The target is a putative Se/S carrier protein-like domain-containing protein from Clostridia.

Target sequence: MLDKEFYVLAFDSTHYAINTEKKLKEHLKIETIPTPREISTSCGLSIKFGVELLDKVMELVKEDLNNMKLYRIVREGIKKNVYPMSI

Starting nanobody, numbered sequentially along the chain: QVQLQESGGGLVQAGGSLRLSCAASGRTFGINAMGWFRQAPGKEREFVAAINIVVGKPKYVDSVKGRFTISRDNSKNTVYLEMNSLKPEDTAVYYCGAVDSGSYYLTRPSDADYWGQGTQVTVSS

Backbone model:
Amino acid sequence: MLDKEFYVLAFDSTHYAINTEKKLKEHLKIETIPTPREISTSCGLSIKFGVELLDKVMELVKEDLNNMKLYRIVREGIKKNVYPMSI
Amino acid sequence: QVQLQESGGGLVQAGGSLRLSCAASGRTFGINAMGWFRQAPGKEREFVAAINIVVGKPKYVDSVKGRFTISRDNSKNTVYLEMNSLKPEDTAVYYCGAVDSGSYYLTRPSDADYWGQGTQVTVSS
């Protein structure tokens, strides 16, 4: 069953992706995924997390925001909508 | 397709406190910032406070710094304005505004993509 709504942190460097995963995984349930095709970054690894975790994730990564981009993904039927979020 | 509903206004004595709420509903997925503006009789709508919904970073007009606190609860799609040490000069209709995706600047009335209907705050001396 596909999640209907979630966030994705995307990175331009595997270094940032791996370091962010390590930090978040210690505290939160997150998932490392291949970067969705709709998101244009040079790193193929992204971090998916549930919408209920947004505030906790953003607090943990607040000192590294310049190294990442955030997207909200919403599935409505067969459509997949990607919303860039300003951080 | 986004609706904003303010609540929490009223009459309060100078030095008192009020807490305003603004609940967003509809297709809120792309909302990046929400905030408060106010309009006194005969004046233009002016910026009070705004918050980046994602990171929680607030901004305030200088006249309310230290007295007002903006916050958000993303699980309820709601922002709050805690107003303390209220002055008669704070008397106005307070409007909630929101900015759609692609921007989080919300410091001028022209920045907002959506507005609420407003809630009256009256501070008596």
């Amino acid at each position: 069953m596909l999640d209907k709504e979630f966030y994705v942190l995307a990175f331009d460097s595997t270094h940032y992706a791996i370091n962010t995963e390590k930090k978040l995984k210690e505290h939160l349930k997150i998932e490392t995924i291949p970067t969705p095709r709709e998101i244009s970054t040079s790193c193929g690894l992204s971090i998916k997390f549930g919408v209920e975790l947004l505030d906790k994730v953003m607090e943990l990564v607040k000192e590294d925001l310049n190294n990442m981009k955030l997207y909200r993904i919403v599935r409505e039927g067969i459509k997949k909508n990607v919303y860039p979020m300003s951080i | 397709q986004v609706q904003l509903q303010e609540s929490g206004g009223g009459l309060v004595q100078a030095g008192g406190s009020l807490r305003l709420s603004c609940a967003a509903s509809g297709r809120t997925f792309g909302i990046n910032a929400m905030g408060w503006f106010r309009q006194a009789p005969g004046k233009e709508r002016e910026f009070v406070a705004a918050i980046n919904i994602v990171v929680g970073k607030p901004k305030y007009v200088d006249s309310v710094k230290g007295r007002f606190t903006i916050s958000r609860d993303n699980s309820k799609n709601t922002v709050y304005l805690e107003m303390n040490s209220l002055k008669p000069e704070d008397t106005a209709v307070y409007y909630c505004g929101a900015v759609d995706s692609g921007s989080y600047y919300l410091t001028r009335p022209s920045d907002a993509d959506y507005w609420g209907q407003g809630t009256q705050v009256t501070v008596s001396s």

All structures and effects on binding described here are computational predictions, not measurements.

The first candidate puts tyrosine in place of Gly30 in the binder's CDR1, a substitution predicted to be severely damaging. Glycine only grazes the target's Tyr83, and with tyrosine the complex cannot be modelled reliably. There may be no room for a ring here, or the loop may need glycine's backbone freedom. The starting nanobody remains the baseline, the design that each candidate is built on and compared with.

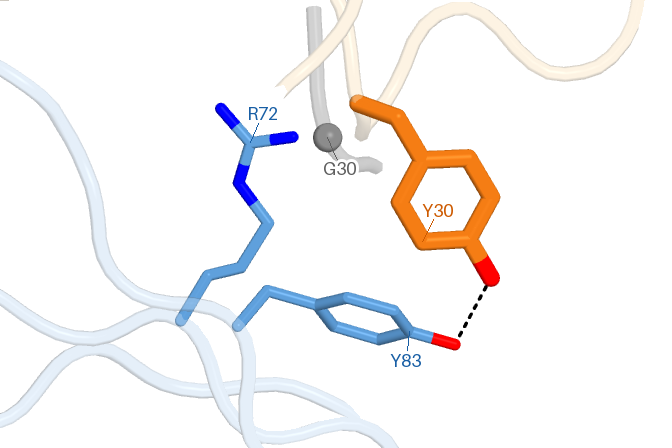
Tyrosine (orange) in place of Gly30 (gray), with the target's Arg72 and Tyr83 in blue. Dashes in these pictures mark polar contacts in a single prediction; the text counts only contacts that most of the models share.

Proline in place of Asn32, also in CDR1, gives a far poorer predicted binder. The asparagine rests against the target's Met85 and hydrogen bonds to the backbone of its Ser86, whereas the proline candidate finds no convincing bound position. Proline's side chain cannot make that bond, which may explain the loss.

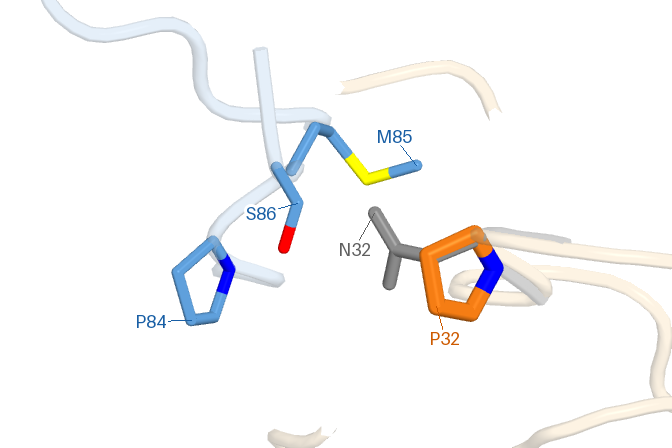
Proline in place of Asn32, overlaid on the earlier design's pose, with target residues Pro84, Met85 and Ser86.

In CDR3, proline in place of Gly102 is predicted to be advantageous. Glycine merely brushes the target's Pro84 and Ser86, while proline sits against Pro84 and hydrogen bonds to Ser86 through its own backbone. The binder's Val54 also gains contact with the target's Leu70. The ring adds nonpolar surface and probably holds CDR3 in a suitable shape. This candidate becomes the baseline.

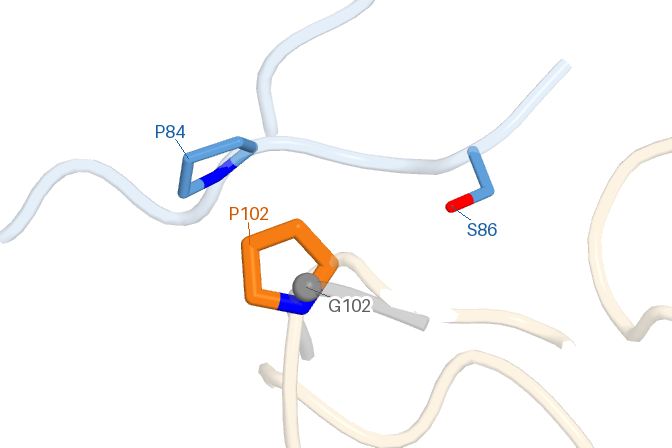
Proline in place of Gly102, with the target's Pro84 and Ser86.

Serine in place of Asp113, further along CDR3, is predicted to be tolerated, with little change either way. Neither residue keeps up any contact with the target, so removing the negative charge has no direct effect to show at the interface. The baseline retains aspartate.

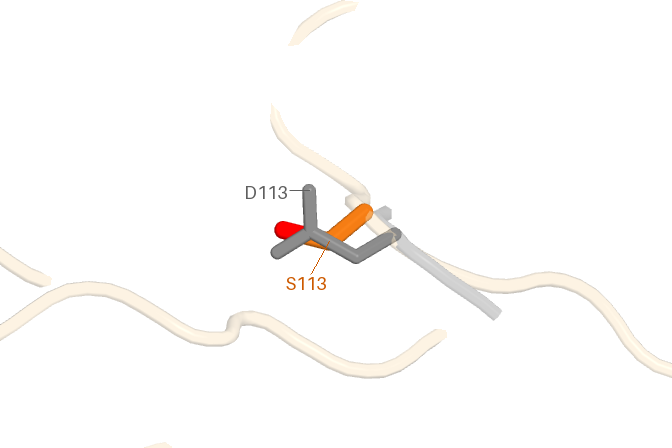
Serine in place of Asp113, with no target residue near enough to draw.

With aspartate in place of Ser103 in CDR3, the candidate is about as good a predicted binder as the baseline. Serine has only a glancing contact with the target's Ser86, and aspartate has no lasting partner on the target. Little seems to be lost or gained, and the substitution is not kept.

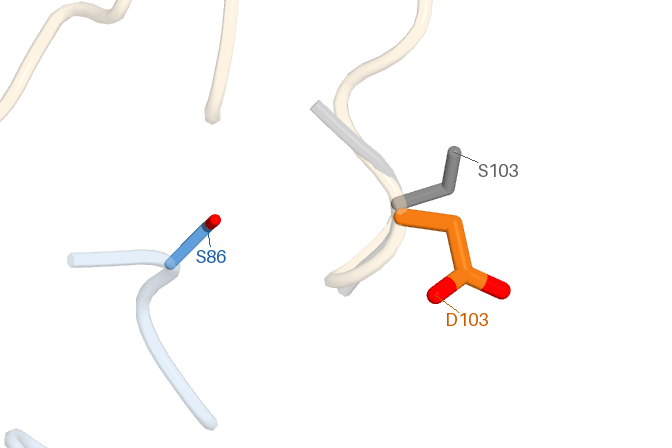
Aspartate in place of Ser103, with the target's Ser86.

Back in CDR1, tyrosine in place of Phe29 is predicted to be tolerated, without a gain. Phenylalanine lies across the target's strand residues Glu5, Arg72, Val74 and Tyr83, and tyrosine keeps these contacts except the one with Glu5. The similar rings appear to do much the same job, so the baseline is unchanged.

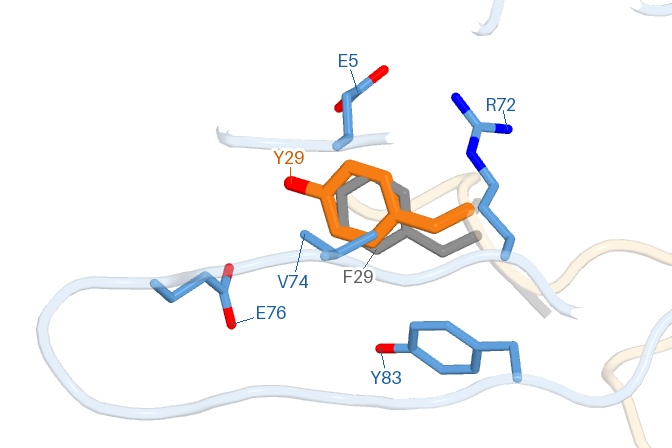
Tyrosine in place of Phe29, with the target's Glu5, Arg72, Val74, Glu76 and Tyr83.

Leucine in place of Phe29 makes a much poorer predicted binder. The ring that covers the target's Glu5, Arg72, Val74 and Tyr83 is gone, and no trustworthy complex emerges. Being hydrophobic is evidently not enough here: a branched side chain may fit badly where a flat ring can lie. The substitution is dropped.

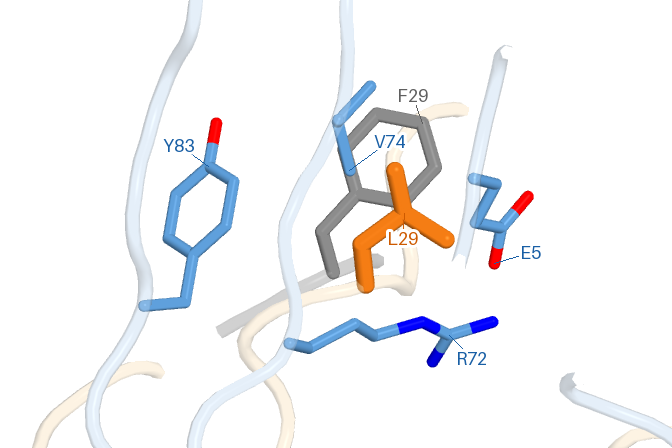
Leucine in place of Phe29, with the target's Glu5, Arg72, Val74 and Tyr83.

In CDR2, tyrosine in place of Val55 is predicted to be damaging. Valine makes a nonpolar contact with the target's Ile87, but tyrosine leans on the target's Lys62 instead. Hydrogen bonds also disappear between the binder's Asn52 and the target's Ser86 backbone, and between the binder's framework Asn74 and the target's Asp55. The larger side chain may shift its neighbours out of alignment, and valine stays.

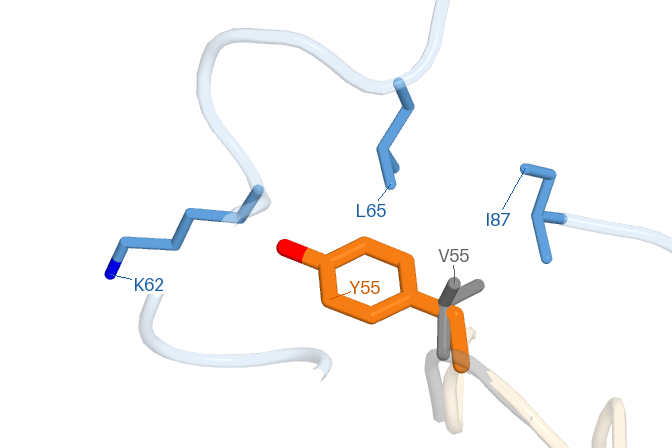
Tyrosine in place of Val55, with the target's Lys62, Leu65 and Ile87.

A candidate with lysine in place of Asn32 is a far poorer predicted binder. In the baseline, this asparagine hydrogen bonds to the target's backbone at Pro84 and Ser86 and nestles against Met85 and Ser86. With lysine, the binder's placement becomes uncertain. A long, charged side chain probably cannot reproduce the close fit of a short amide.

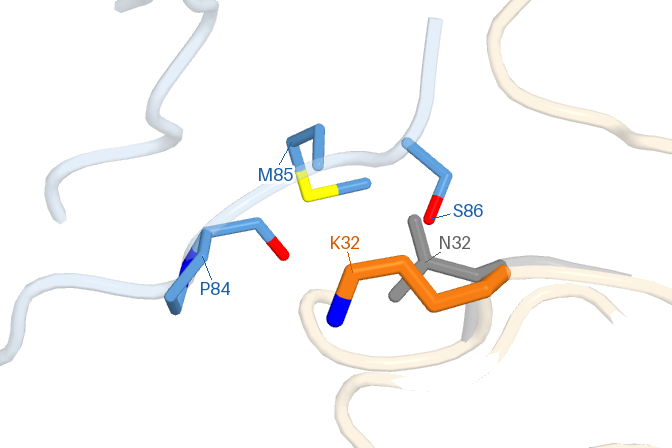
Lysine in place of Asn32, overlaid on the earlier design's pose, with the target's Pro84, Met85 and Ser86.

Glycine in place of Phe29 is predicted to be advantageous. The ring's packing gives way to faint contacts with the target's Glu5, Arg72, Tyr83 and Met85, and the interface rearranges. The binder's Ser101 now lies against the target's Tyr83 and hydrogen bonds to the Pro84 backbone, while the binder's Asn52 gains a hydrogen bond to Ser86. In exchange, the binder's Arg27 loses its hydrogen bond to Tyr83, and its Pro102 loses contact with Pro84.

Position 29 thus accepts an aromatic ring or no side chain, but not leucine. One reading is that glycine lets the binder settle differently, while leucine offers neither that freedom nor a ring's fit. Gly29 joins Pro102 in the baseline.

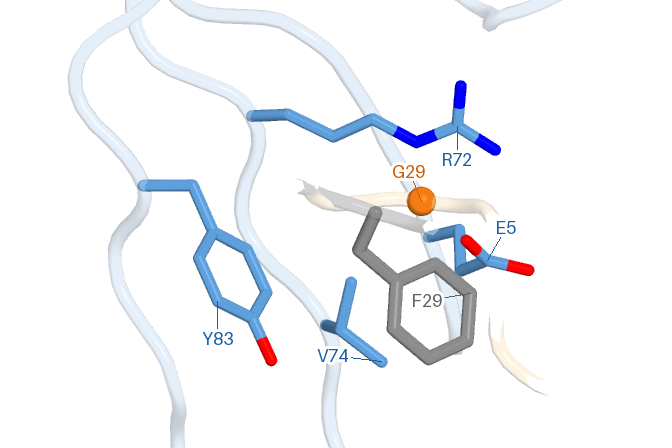
Glycine in place of Phe29, with the target's Glu5, Arg72, Val74 and Tyr83.

Proline in place of Ser101 in CDR3 is predicted to be very damaging. Serine touches the target's Tyr83 and Pro84 and hydrogen bonds to the Pro84 backbone, while the proline candidate yields no dependable model of the complex. Proline has no hydroxyl for that bond and restricts the loop, so what suits position 102 need not suit its neighbour.

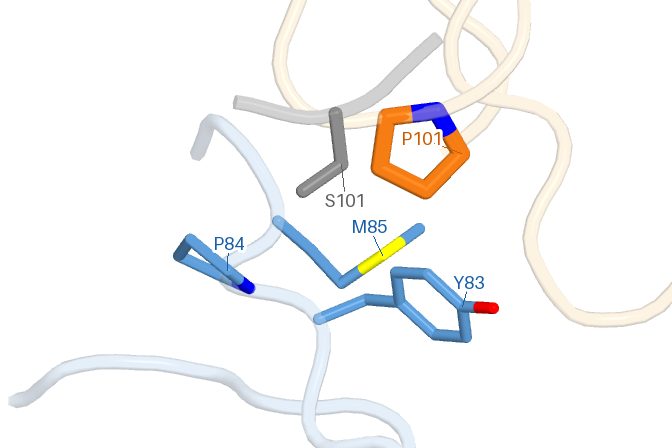
Proline in place of Ser101, with the target's Tyr83, Pro84 and Met85.

Asparagine in place of Ser101 also gives a far poorer predicted binder. No reliable bound arrangement replaces serine's contacts with the target's Tyr83 and Pro84. Since asparagine can form hydrogen bonds, polarity alone seems insufficient, and both substitutions point to a need for serine's small size and hydroxyl position. Ser101 stays.

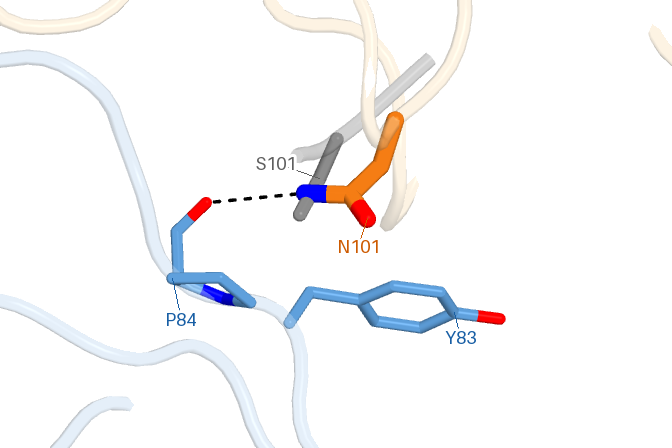
Asparagine in place of Ser101, with the target's Tyr83 and Pro84.

The next candidate combines aspartate in place of Ala33 in CDR1 with serine in place of Tyr104 in CDR3, and it is a better predicted binder. Position 33 has no persistent target contact before or after. Tyr104 rests on the target's Ser86, which the new serine hardly reaches. The binder's Asn32 gains packing against Ser86 but loses its contact with Met85 and its bond to the Pro84 backbone, and the binder's Asn52 gives up its added bond to Ser86. These changes do not explain the improvement, and neither substitution can be credited alone. Both enter the baseline.

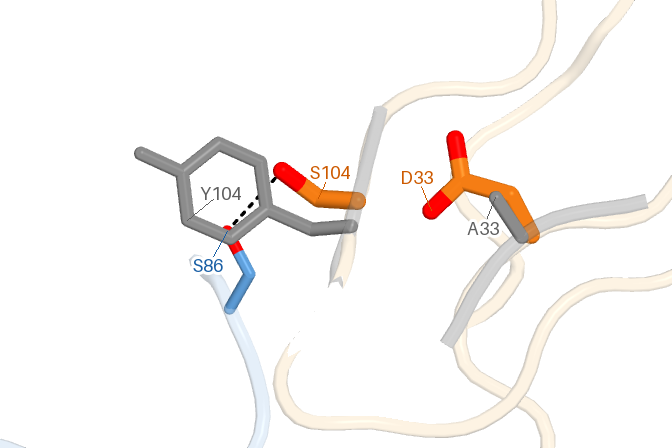
Serine in place of Tyr104 and aspartate in place of Ala33, with the target's Ser86.

Isoleucine in place of Asn32 is predicted to be highly damaging. Isoleucine fits against the target's Met85 and Ser86 but lacks asparagine's hydrogen bond to the Ser86 backbone. Added contacts from the binder's Val54 and Ser101, to the target's Leu70 and Tyr83 respectively, do not compensate. Together with proline and lysine, this suggests that position 32 needs a compact hydrogen-bonding side chain, and asparagine is retained.

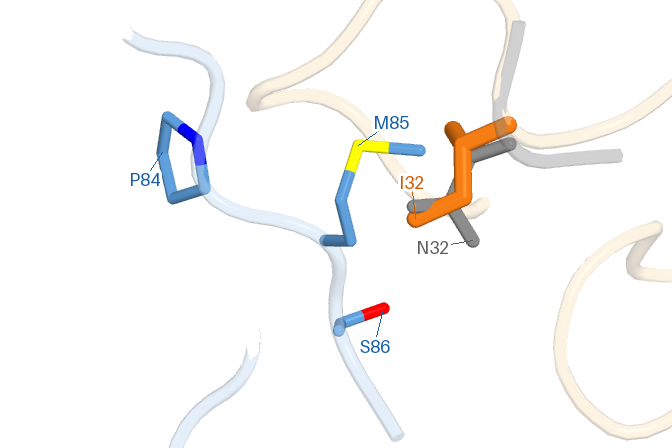
Isoleucine in place of Asn32, with the target's Pro84, Met85 and Ser86.

Putting asparagine in place of Val54 in CDR2 produces a much poorer predicted binder. Valine sits against the target's Met58 and Met85. Asparagine keeps Met85, trades Met58 for Leu70 and hydrogen bonds to the Ser86 backbone. The binder's Asn32 and Asn52 gain bonds to Ser86 too, while Asn32 shifts its packing from Ser86 to Met85 and the binder's Arg27 loses packing against the target's Glu76. Burying a polar amide among nonpolar side chains likely costs more than the new hydrogen bonds repay. The baseline keeps valine.

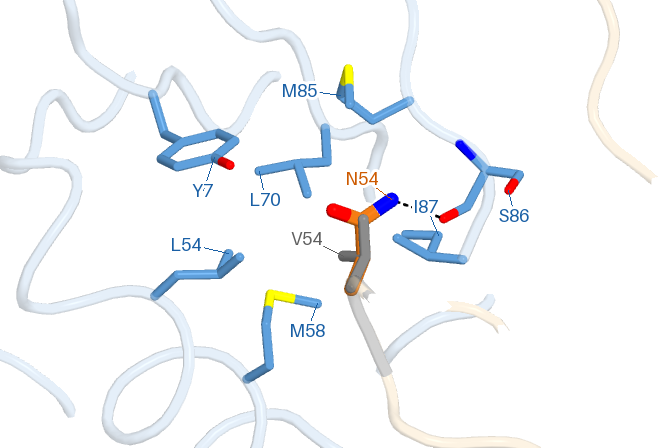
Asparagine in place of Val54, with the target's Tyr7, Leu54, Met58, Leu70, Met85, Ser86 and Ile87.

Serine in place of Asp113, tried again on the current baseline, is predicted to be advantageous and is carried forward. Once more, neither residue stays in touch with the target, so the contacts offer no explanation. The same substitution is neutral on the earlier baseline, which suggests that its effect depends on the surrounding sequence.

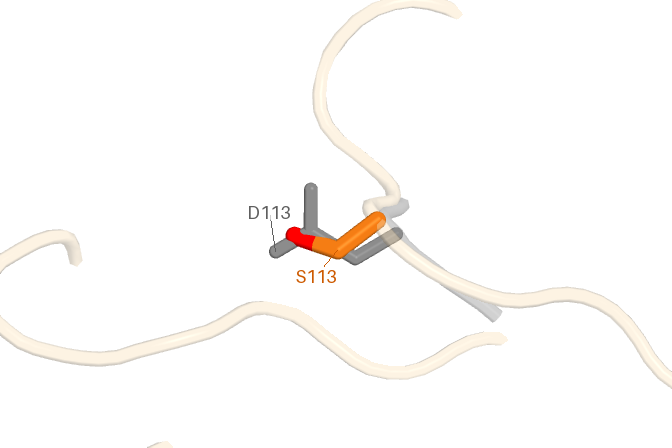
Serine in place of Asp113, with no target residue within drawing distance.

This candidate is the best overall, and a far better predicted binder than the starting nanobody, with a confidently modelled interface. Its new residues are Gly29, Asp33, Pro102, Ser104 and Ser113.

Final sequence: QVQLQESGGGLVQAGGSLRLSCAASGRTGGINDMGWFRQAPGKEREFVAAINIVVGKPKYVDSVKGRFTISRDNSKNTVYLEMNSLKPEDTAVYYCGAVDSPSSYLTRPSDASYWGQGTQVTVSS

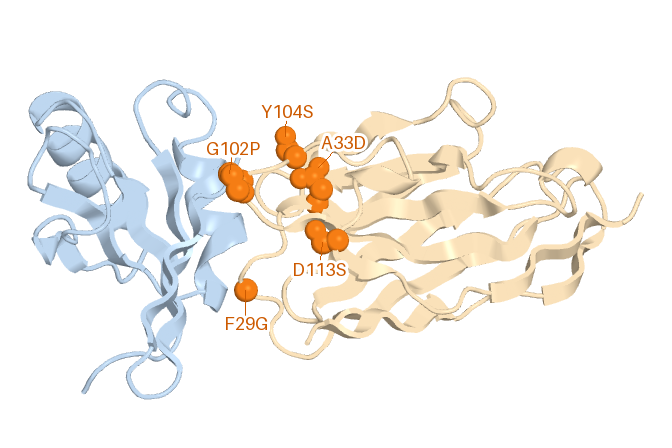
The whole final complex, with the target in pale blue, the binder in pale orange and side chains that differ from the start as orange spheres.

Against this target, the predictions favor a binder that hydrogen bonds to the end of the target chain through compact residues. The binder's Asn32 and Asn52 bond to the target's Ser86 backbone, its Ser101 bonds to the Pro84 backbone and touches Met85, and its Pro102 offers a backbone bond to Ser86. Small nonpolar side chains suit binder positions 54 and 55, whose valines together cover the target's Met58, Met85 and Ile87. Charged and polar pairs, untested by substitution, complete the interface: the binder's Arg27 forms a salt bridge with the target's Glu76, and the binder's framework Arg72 and Asn74 meet the target's Asp55 with a salt bridge and a hydrogen bond.

The predictions also favor glycine at binder position 29, Asp33 and Ser104 as a pair, and Ser113 in that setting. They argue against tyrosine at 30 or 55, leucine at 29, a polar amide at 54, and replacing Asn32 or Ser101.